Side-chain swaps in a nanobody against a Methanosphaera HMA domain-containing protein

The target was an HMA domain-containing protein from Methanosphaera.

Target sequence: MSEEVFIVEDMMCSACENTITKTLSNNENISNVNVDLETKEVTVEYDESKLDVEEILSSLDNVGFPATIKKKP

Starting nanobody, numbered sequentially along the chain: QLQLVESGGGLVQAGGSLRLSCTASGRTRTMGWFRQGPGKEREFVALINVRVDSTYYADSVKGRFTISRDNAKNTLYLQMNSLKSEDTAVYYCAAVDEYDYERKSYFYWGKGTRVTVSS

Backbone model:
């Protein structure tokens, strides 16, 4: 299991959060999704042996919420 | 720098309609409308994701307001119907610049256009 934090700049409202959460939670290789509208951060726990970050990025992009990986300090 | 210019504001009677426009100087991927009423904080009104053509609305405007975009004119619209006095506000266009941004993200804001709904 791995954890990655994504920045979703276009997430401006609670309905946007719901779309993101639903989209990611439908993936059986994702075990947890946390969405924070205030910081625009989406935290994803996933099985890295079956799902890579590019697939997560693609899923978000396909529903209109392109994301980037949060850079660590 | 992405520039946004709103127009179409004015005085309208309650129950009336008004259409706001916002022209962007460059390419955008997400555009939206926010508003600030007298003595209130700026609040979300509507959002359109241009690429997938999805729309989102604040509960207070659902069914009365419609957001749309004319890609050929690079112009965002807000059609406001069944206007109420509580819709009185300065309406701001907002946009996310298309990704040329080296993973930077920030909203660009217009100067606003004033809408006054009289009873």
């Amino acid at each position: 299991m791995s954890e990655e934090v994504f920045i979703v700049e276009d997430m401006m409202c609670s309905a946007c959060e719901n779309t993101i959460t639903k989209t990611l939670s439908n993936n059986e290789n994702i075990s947890n999704v946390n969405v924070d509208l205030e910081t625009k951060e989406v935290t994803v726990e996933y099985d890295e042996s079956k799902l890579d970050v590019e697939e997560i990025l693609s899923s978000l992009d396909n529903v209109g919420f392109p994301a980037t990986i949060k850079k660590k300090p | 720098q992405l520039q946004l210019v709103e127009s179409g504001g004015g005085l309208v009677q309650a129950g009336g309609s008004l259409r706001l426009s916002c022209t962007a100087s460059g390419r955008t991927r997400t555009m939206g409308w926010f508003r600030q009423g007298p003595g209130k904080e700026r609040e979300f009104v509507a959002l359109i994701n241009v690429r997938v053509d999805s729309t989102y609305y604040a509960d207070s405007v659902k069914g009365r307001f419609t957001i749309s975009r004319d890609n050929a004119k690079n112009t965002l619209y807000l059609q406001m119907n069944s206007l109420k006095s509580e819709d009185t506000a300065v309406y701001y266009c907002a946009a996310v610049d298309e990704y040329d941004y080296e993973r930077k993200s920030y909203f660009y804001w217009g100067k606003g256009t004033r809408v006054t709904v009289s009873s």

All structures were predicted, and every binding outcome was inferred from them rather than measured.

In the first trial, the nanobody containing Val96Lys was predicted to bind the target more loosely than the starting design, which remained the current lead. The swap replaced a small hydrophobic side chain with a long, positive one. Neither sequence could be placed reliably on the target, so contacts could not explain the loss.

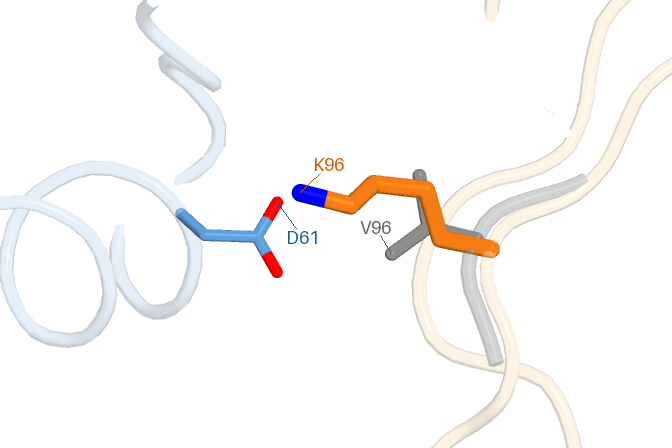
Val96Lys near target Asp61, with the old side chain in gray, the new one in orange and target residues in blue. In every panel, a dashed line is a polar contact in that particular model; some don't hold up in repeat predictions, and the text doesn't count them.

With Arg103Lys, predicted binding remained about the same as that of the current lead, and the swap was not kept. It preserved the positive charge, and the binding mode was uncertain both before and after.

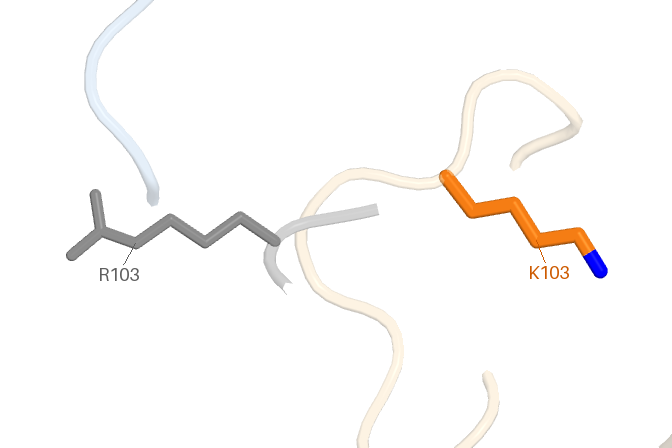
Arg103Lys, with no target residue near enough to be drawn.

Relative to the current lead, Val52Tyr/Arg103Asp made the nanobody a poorer predicted binder. The pair added an aromatic ring and reversed a charge, but without a dependable model of the complex the cause stayed unclear. Both swaps were dropped.

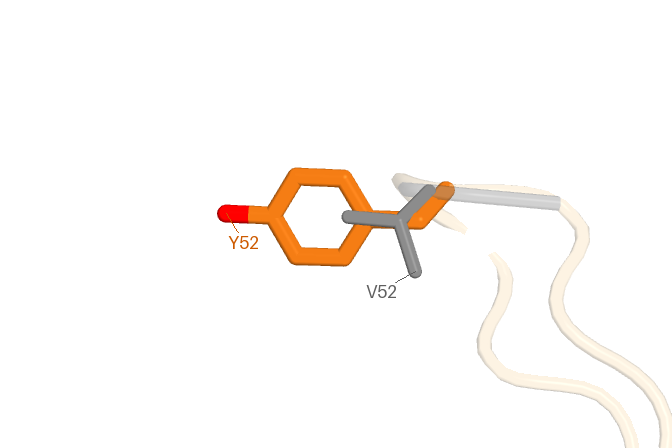
Val52Tyr, with no target residue close enough to appear.

In models of the complex, the Ser105Pro/Tyr106Ala variant bound more favorably and became the current lead. A defined binding mode emerged, in which binder Pro105 grazed target Glu9 and Ala106 made no lasting contact. So little direct contact suggested an effect on loop shape, through either the stiffness of proline or the removal of a bulky ring.

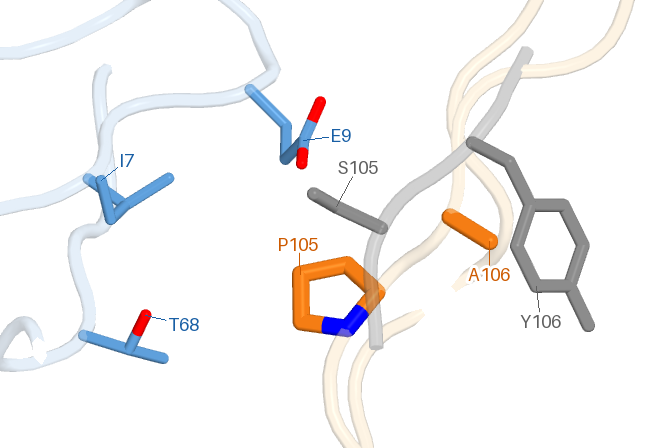
Ser105Pro/Tyr106Ala beside target Ile7, Glu9 and Thr68.

In terms of predicted binding, Val96Glu/Pro105Tyr was a large step backward and was discarded. Binder Val96 had rested against target Asp10, with Pro105 near Glu9, whereas the variant had no reliable placement. Glutamate may have been repelled by these acidic target residues, although losing the proline could also have mattered.

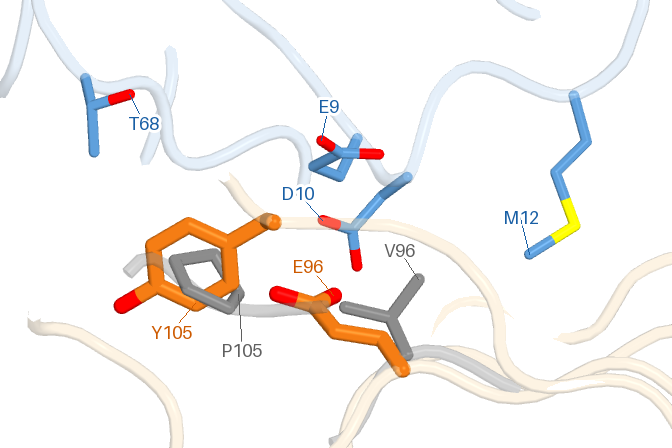
Val96Glu/Pro105Tyr with target Glu9, Asp10, Met12 and Thr68.

The sequence containing Thr30Asn/Arg51Lys was predicted to bind about as tightly as the current lead and was not adopted. Binder Asn30 kept the hydrogen bond and packing with target Asp10, and traded contact with Met12 for a hydrogen bond to the Gly64 backbone. Binder Lys51 preserved the salt bridge and backbone hydrogen bond to target Asp61 and touched Gly64, which binder Val52 no longer did. The similar side chains apparently did much the same work.

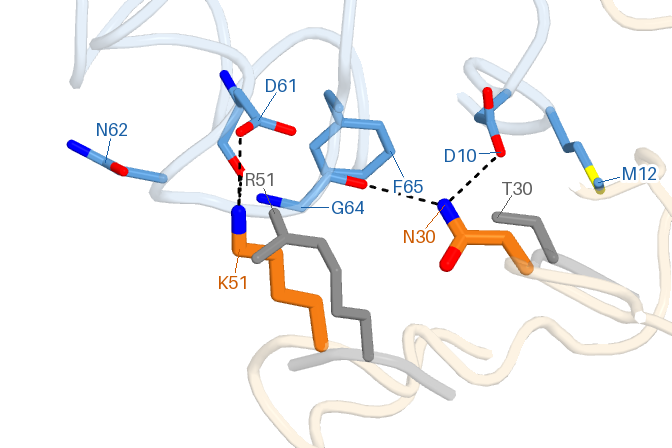
Thr30Asn/Arg51Lys among target Asp10, Met12, Asp61 and Gly64.

With Arg29Gly/Lys104Gln, predicted binding deteriorated, and the current lead stood. Glycine gave up the salt bridge from binder Arg29 to target Asp10, along with packing against Asp10 and Pro66. Gln104, unlike the lysine, reached target Ile7 and hydrogen-bonded to Glu9. Elsewhere, binder Leu47 and Tyr99 gained contacts while Phe44 and Arg51 lost some. The missing salt bridge plausibly helped to outweigh the gains.

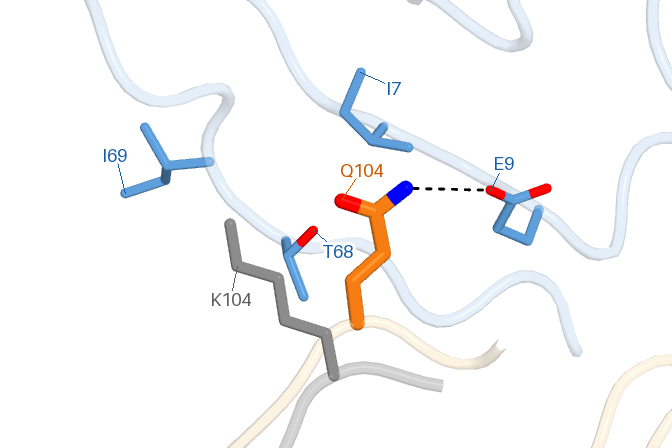
Lys104Gln beside target Ile7, Glu9, Thr68 and Ile69.

Thr30Asn/Leu47Trp made the nanobody a poorer predicted binder than the current lead and was set aside. Binder Thr30 had hydrogen-bonded to target Asp10, and both original residues had touched Met12, but the variant could not be positioned with confidence. Since Asn30 had been tolerated in another pair, crowding by tryptophan seemed the likelier cause.

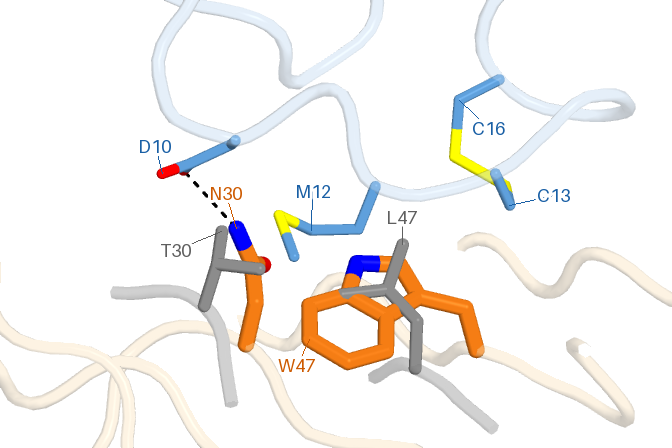
Thr30Asn/Leu47Trp near target Asp10, Met12, Cys13 and Cys16.

In the modelled complex, the Asn49Leu variant bound more favorably than the current lead and replaced it. Binder Asn49 had touched target Gly64 and hydrogen-bonded to its backbone. Leucine gave up that bond but packed against both Gly64 and Phe65. Covering this nonpolar patch was apparently worth more than the polar contact.

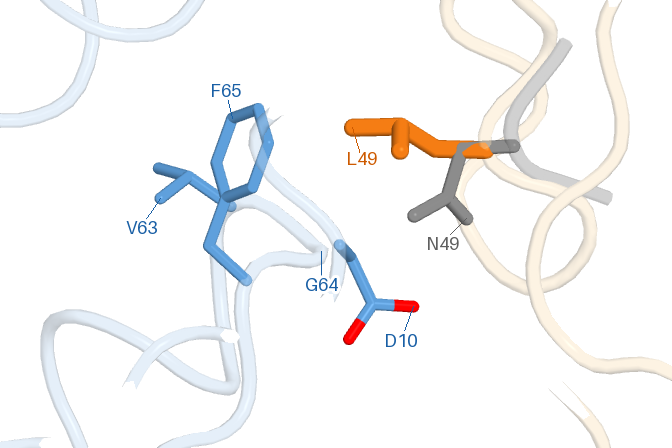
Asn49Leu with target Asp10, Val63, Gly64 and Phe65.

For computed binding, Thr30Arg/Pro105His was a major setback and was not kept. In the current lead, binder Thr30 hydrogen-bonded to target Asp10 and Pro105 lay against Glu9, while the variant had no well-defined binding mode. Arginine may have been too long for the site despite its complementary charge, or the other loop may have needed its proline.

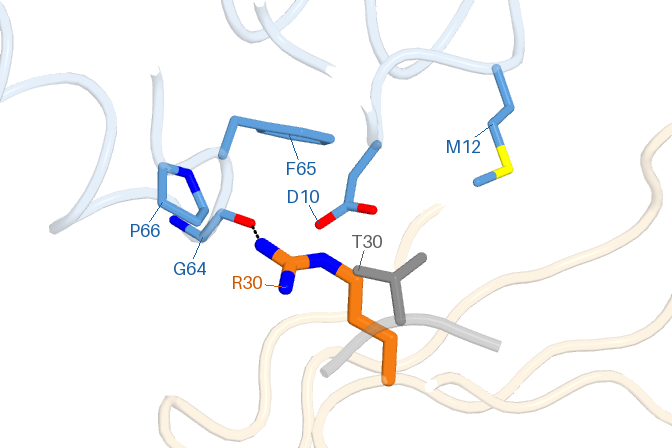
Thr30Arg among target Asp10, Met12, Gly64, Phe65 and Pro66.

The sequence containing Val96Ile/Phe107Thr was predicted to bind more tightly and became the current lead. Binder Ile96 retained valine's packing against target Glu9 and Asp10 and also reached Met12. Thr107 touched Met12 as phenylalanine had, while binder Arg29 lost contact with target Pro66. A better fit around the methionine was a reasonable explanation, though neither swap was tested alone.

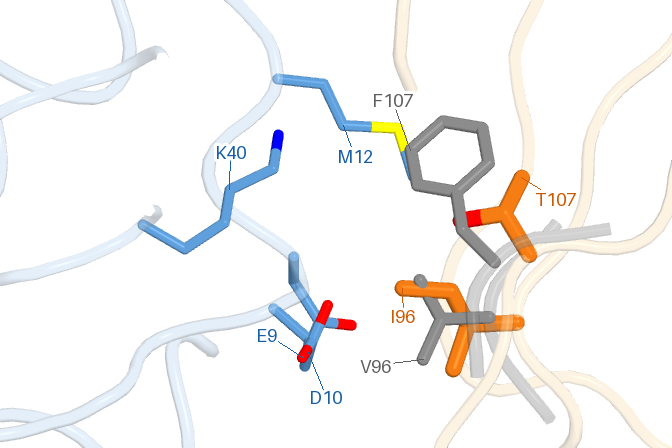
Val96Ile/Phe107Thr beside target Glu9, Asp10, Met12 and Lys40.

With Thr30Lys, predicted binding deteriorated sharply, so threonine stayed. It had packed against target Asp10 and hydrogen-bonded to it, whereas the lysine variant had no dependable placement. This single swap suggested that a compact fit mattered more at binder position 30 than a charge opposite to the aspartate's.

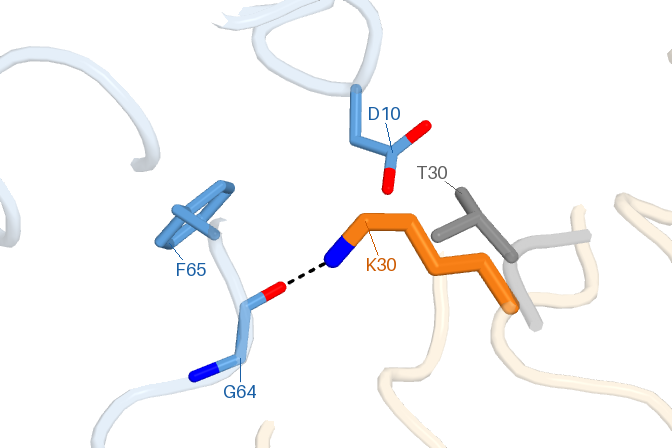
Thr30Lys near target Asp10, Gly64 and Phe65.

Relative to the current lead, Arg29Ile/Thr30Ala made the nanobody a far poorer predicted binder and was rejected. Binder Ile29 only brushed target Asp10 and Pro66, and Ala30 still packed against Asp10, but the salt bridge and hydrogen bond to that aspartate were gone. Binder Tyr56 also lost its packing against target Thr19. New contacts, including hydrogen bonds between binder Thr107 and target Glu9, did not compensate, probably because Asp10 was left covered without its polar partners.

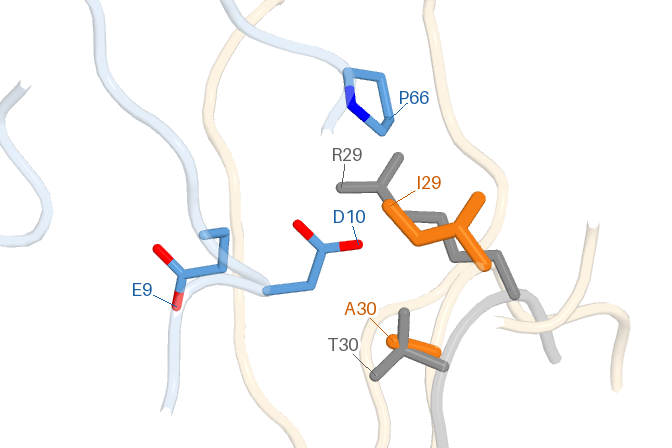
Arg29Ile/Thr30Ala with target Glu9, Asp10 and Pro66.

In the models, the Thr30His/Leu49Trp variant bound much less favorably than the current lead and was dropped. Binder Thr30 had engaged target Asp10, and Leu49 had covered Gly64 and Phe65. With rings at both positions, the arrangement of the complex became uncertain. Either ring could have been too bulky.

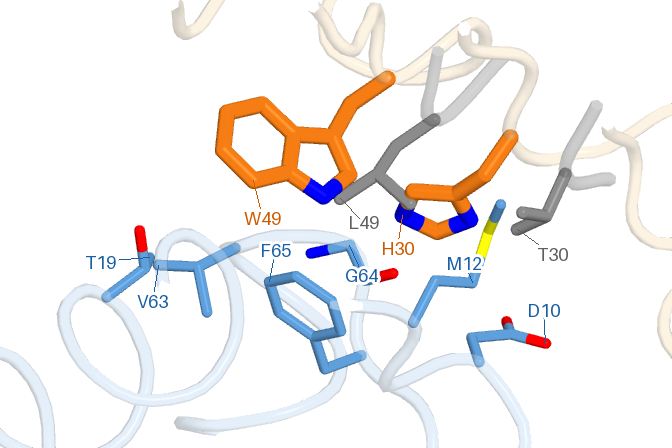
Thr30His/Leu49Trp among target Asp10, Met12, Gly64 and Phe65.

In terms of predicted binding, Leu47Ile was a step backward, and leucine was retained. Both side chains packed against target Met12, so the contacts did not explain the difference. Isoleucine branches closer to the backbone and may have fitted less well.

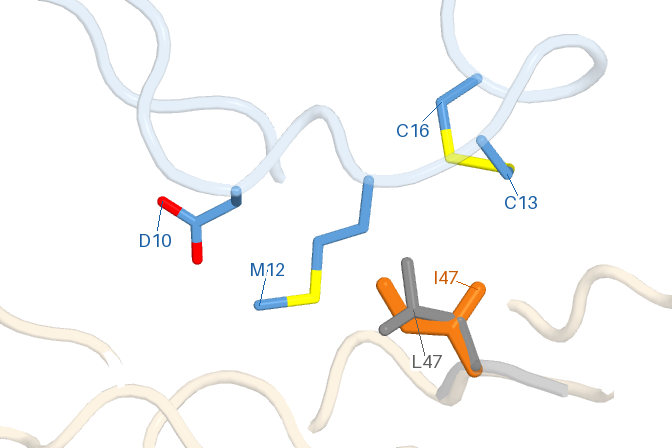
Leu47Ile beside target Asp10, Met12, Cys13 and Cys16.

The sequence containing Arg103Lys/Lys104Arg was predicted to bind more tightly and took over as the current lead. Neither original residue had made a persistent target contact. Binder Arg104 now packed against target Ile7, formed salt bridges with Glu9 and Glu41, and hydrogen-bonded to the Thr39 backbone. Binder Lys103 made a backbone hydrogen bond with target Thr68, and Arg29 regained contact with Pro66. The broad guanidinium group of Arg104 seemed well suited to bridging the glutamates, but this trial did not separate the swaps.

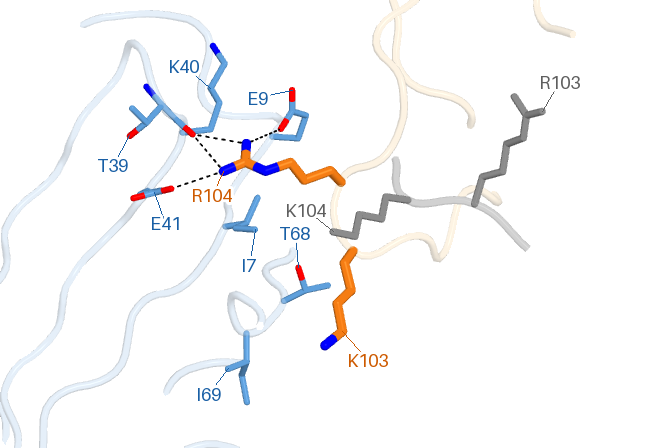
Arg103Lys/Lys104Arg with target Ile7, Glu9, Thr39, Glu41 and Thr68.

With Tyr56Leu, predicted binding deteriorated greatly, and the swap was discarded. Binder Tyr56 had lain across target Cys13, Ala15, Cys16, Thr19 and Phe65 and hydrogen-bonded to Thr19, whereas leucine reached only Ala15 and Cys16. Binder Arg29, Ile96 and Lys103 also lost contacts, although Arg104 added packing against target Glu9. Hydrophobicity alone apparently could not replace the reach of the ring and its hydroxyl.

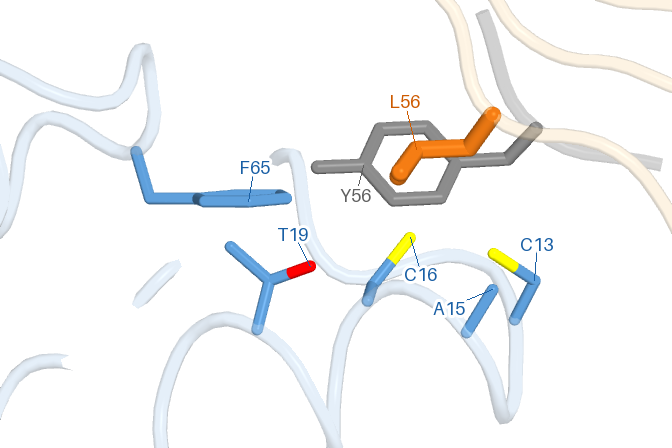
Tyr56Leu near target Cys13, Ala15, Cys16, Thr19 and Phe65.

Ile96Asn/Arg104Tyr made the nanobody a much poorer predicted binder than the current lead and was not kept. Binder Asn96 exchanged packing against target Glu9, Asp10 and Met12 for hydrogen bonds to Asp10 and the Glu9 backbone. Tyr104 still touched target Ile7 but lost the salt bridges and the bond to Thr39, and binder Lys103 lost its bond to Thr68. The new hydrogen bonds seemed a poor substitute for the combined packing and charge pairing.

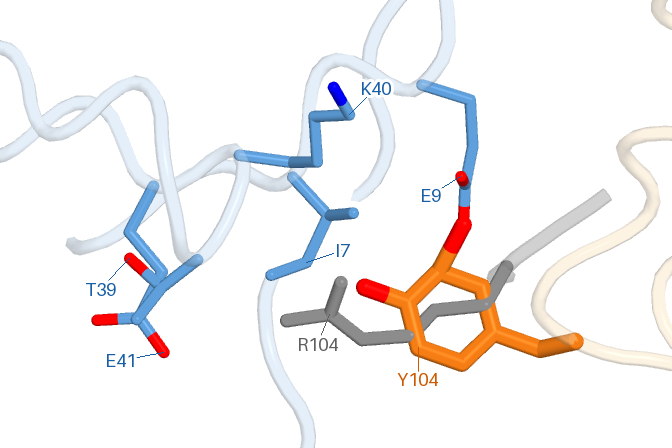
Arg104Tyr beside target Ile7, Glu9, Thr39, Lys40 and Glu41.

The best design overall carried Asn49Leu/Val96Ile/Arg103Lys/Lys104Arg/Ser105Pro/Tyr106Ala/Phe107Thr. It was predicted to bind far better than the starting nanobody, and its interface was modelled with moderate confidence.

Final sequence: QLQLVESGGGLVQAGGSLRLSCTASGRTRTMGWFRQGPGKEREFVALILVRVDSTYYADSVKGRFTISRDNAKNTLYLQMNSLKSEDTAVYYCAAIDEYDYEKRPATYWGKGTRVTVSS

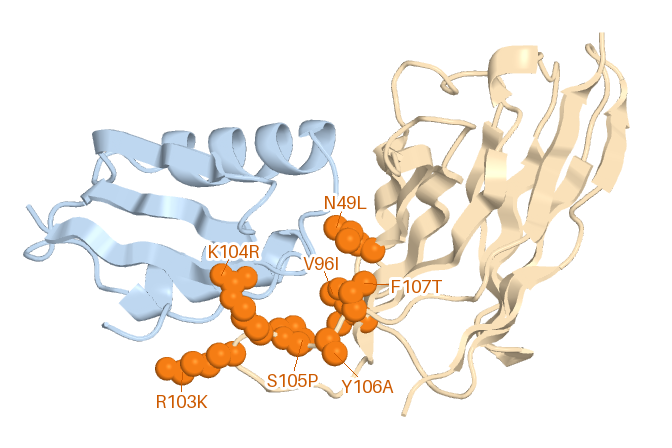
The final complex, with the target in pale blue, the binder in pale orange and side chains that differ from the start as orange spheres.

Taken together, the predictions favored well-placed polar partners for the target's acidic residues. Binder Arg29 and Thr30 met target Asp10, binder Arg104 spanned Glu9 and Glu41, and a positive side chain at binder position 51 paired with Asp61. Nonpolar packing supplied much of the rest, with binder Phe34, Leu47 and Ile96 around target Met12, Phe44 against Cys13, and Leu49 and Val52 over the stretch from Val63 to Phe65. The models also favored binder Tyr56 against the target helix bearing Ala15, Cys16 and Thr19, and the binder's Pro105/Ala106 pair, which may have shaped its loop.

The predictions argued against long or bulky side chains at binder position 30, even positive ones, and against removing the polar partners of target Asp10. They also disfavored isoleucine at binder position 47, leucine at 56, and charged or polar residues at 96. Tryptophan at 47 or 49 and replacements of Arg104 or Pro105 appeared unfavorable too, although these were tested only alongside other swaps.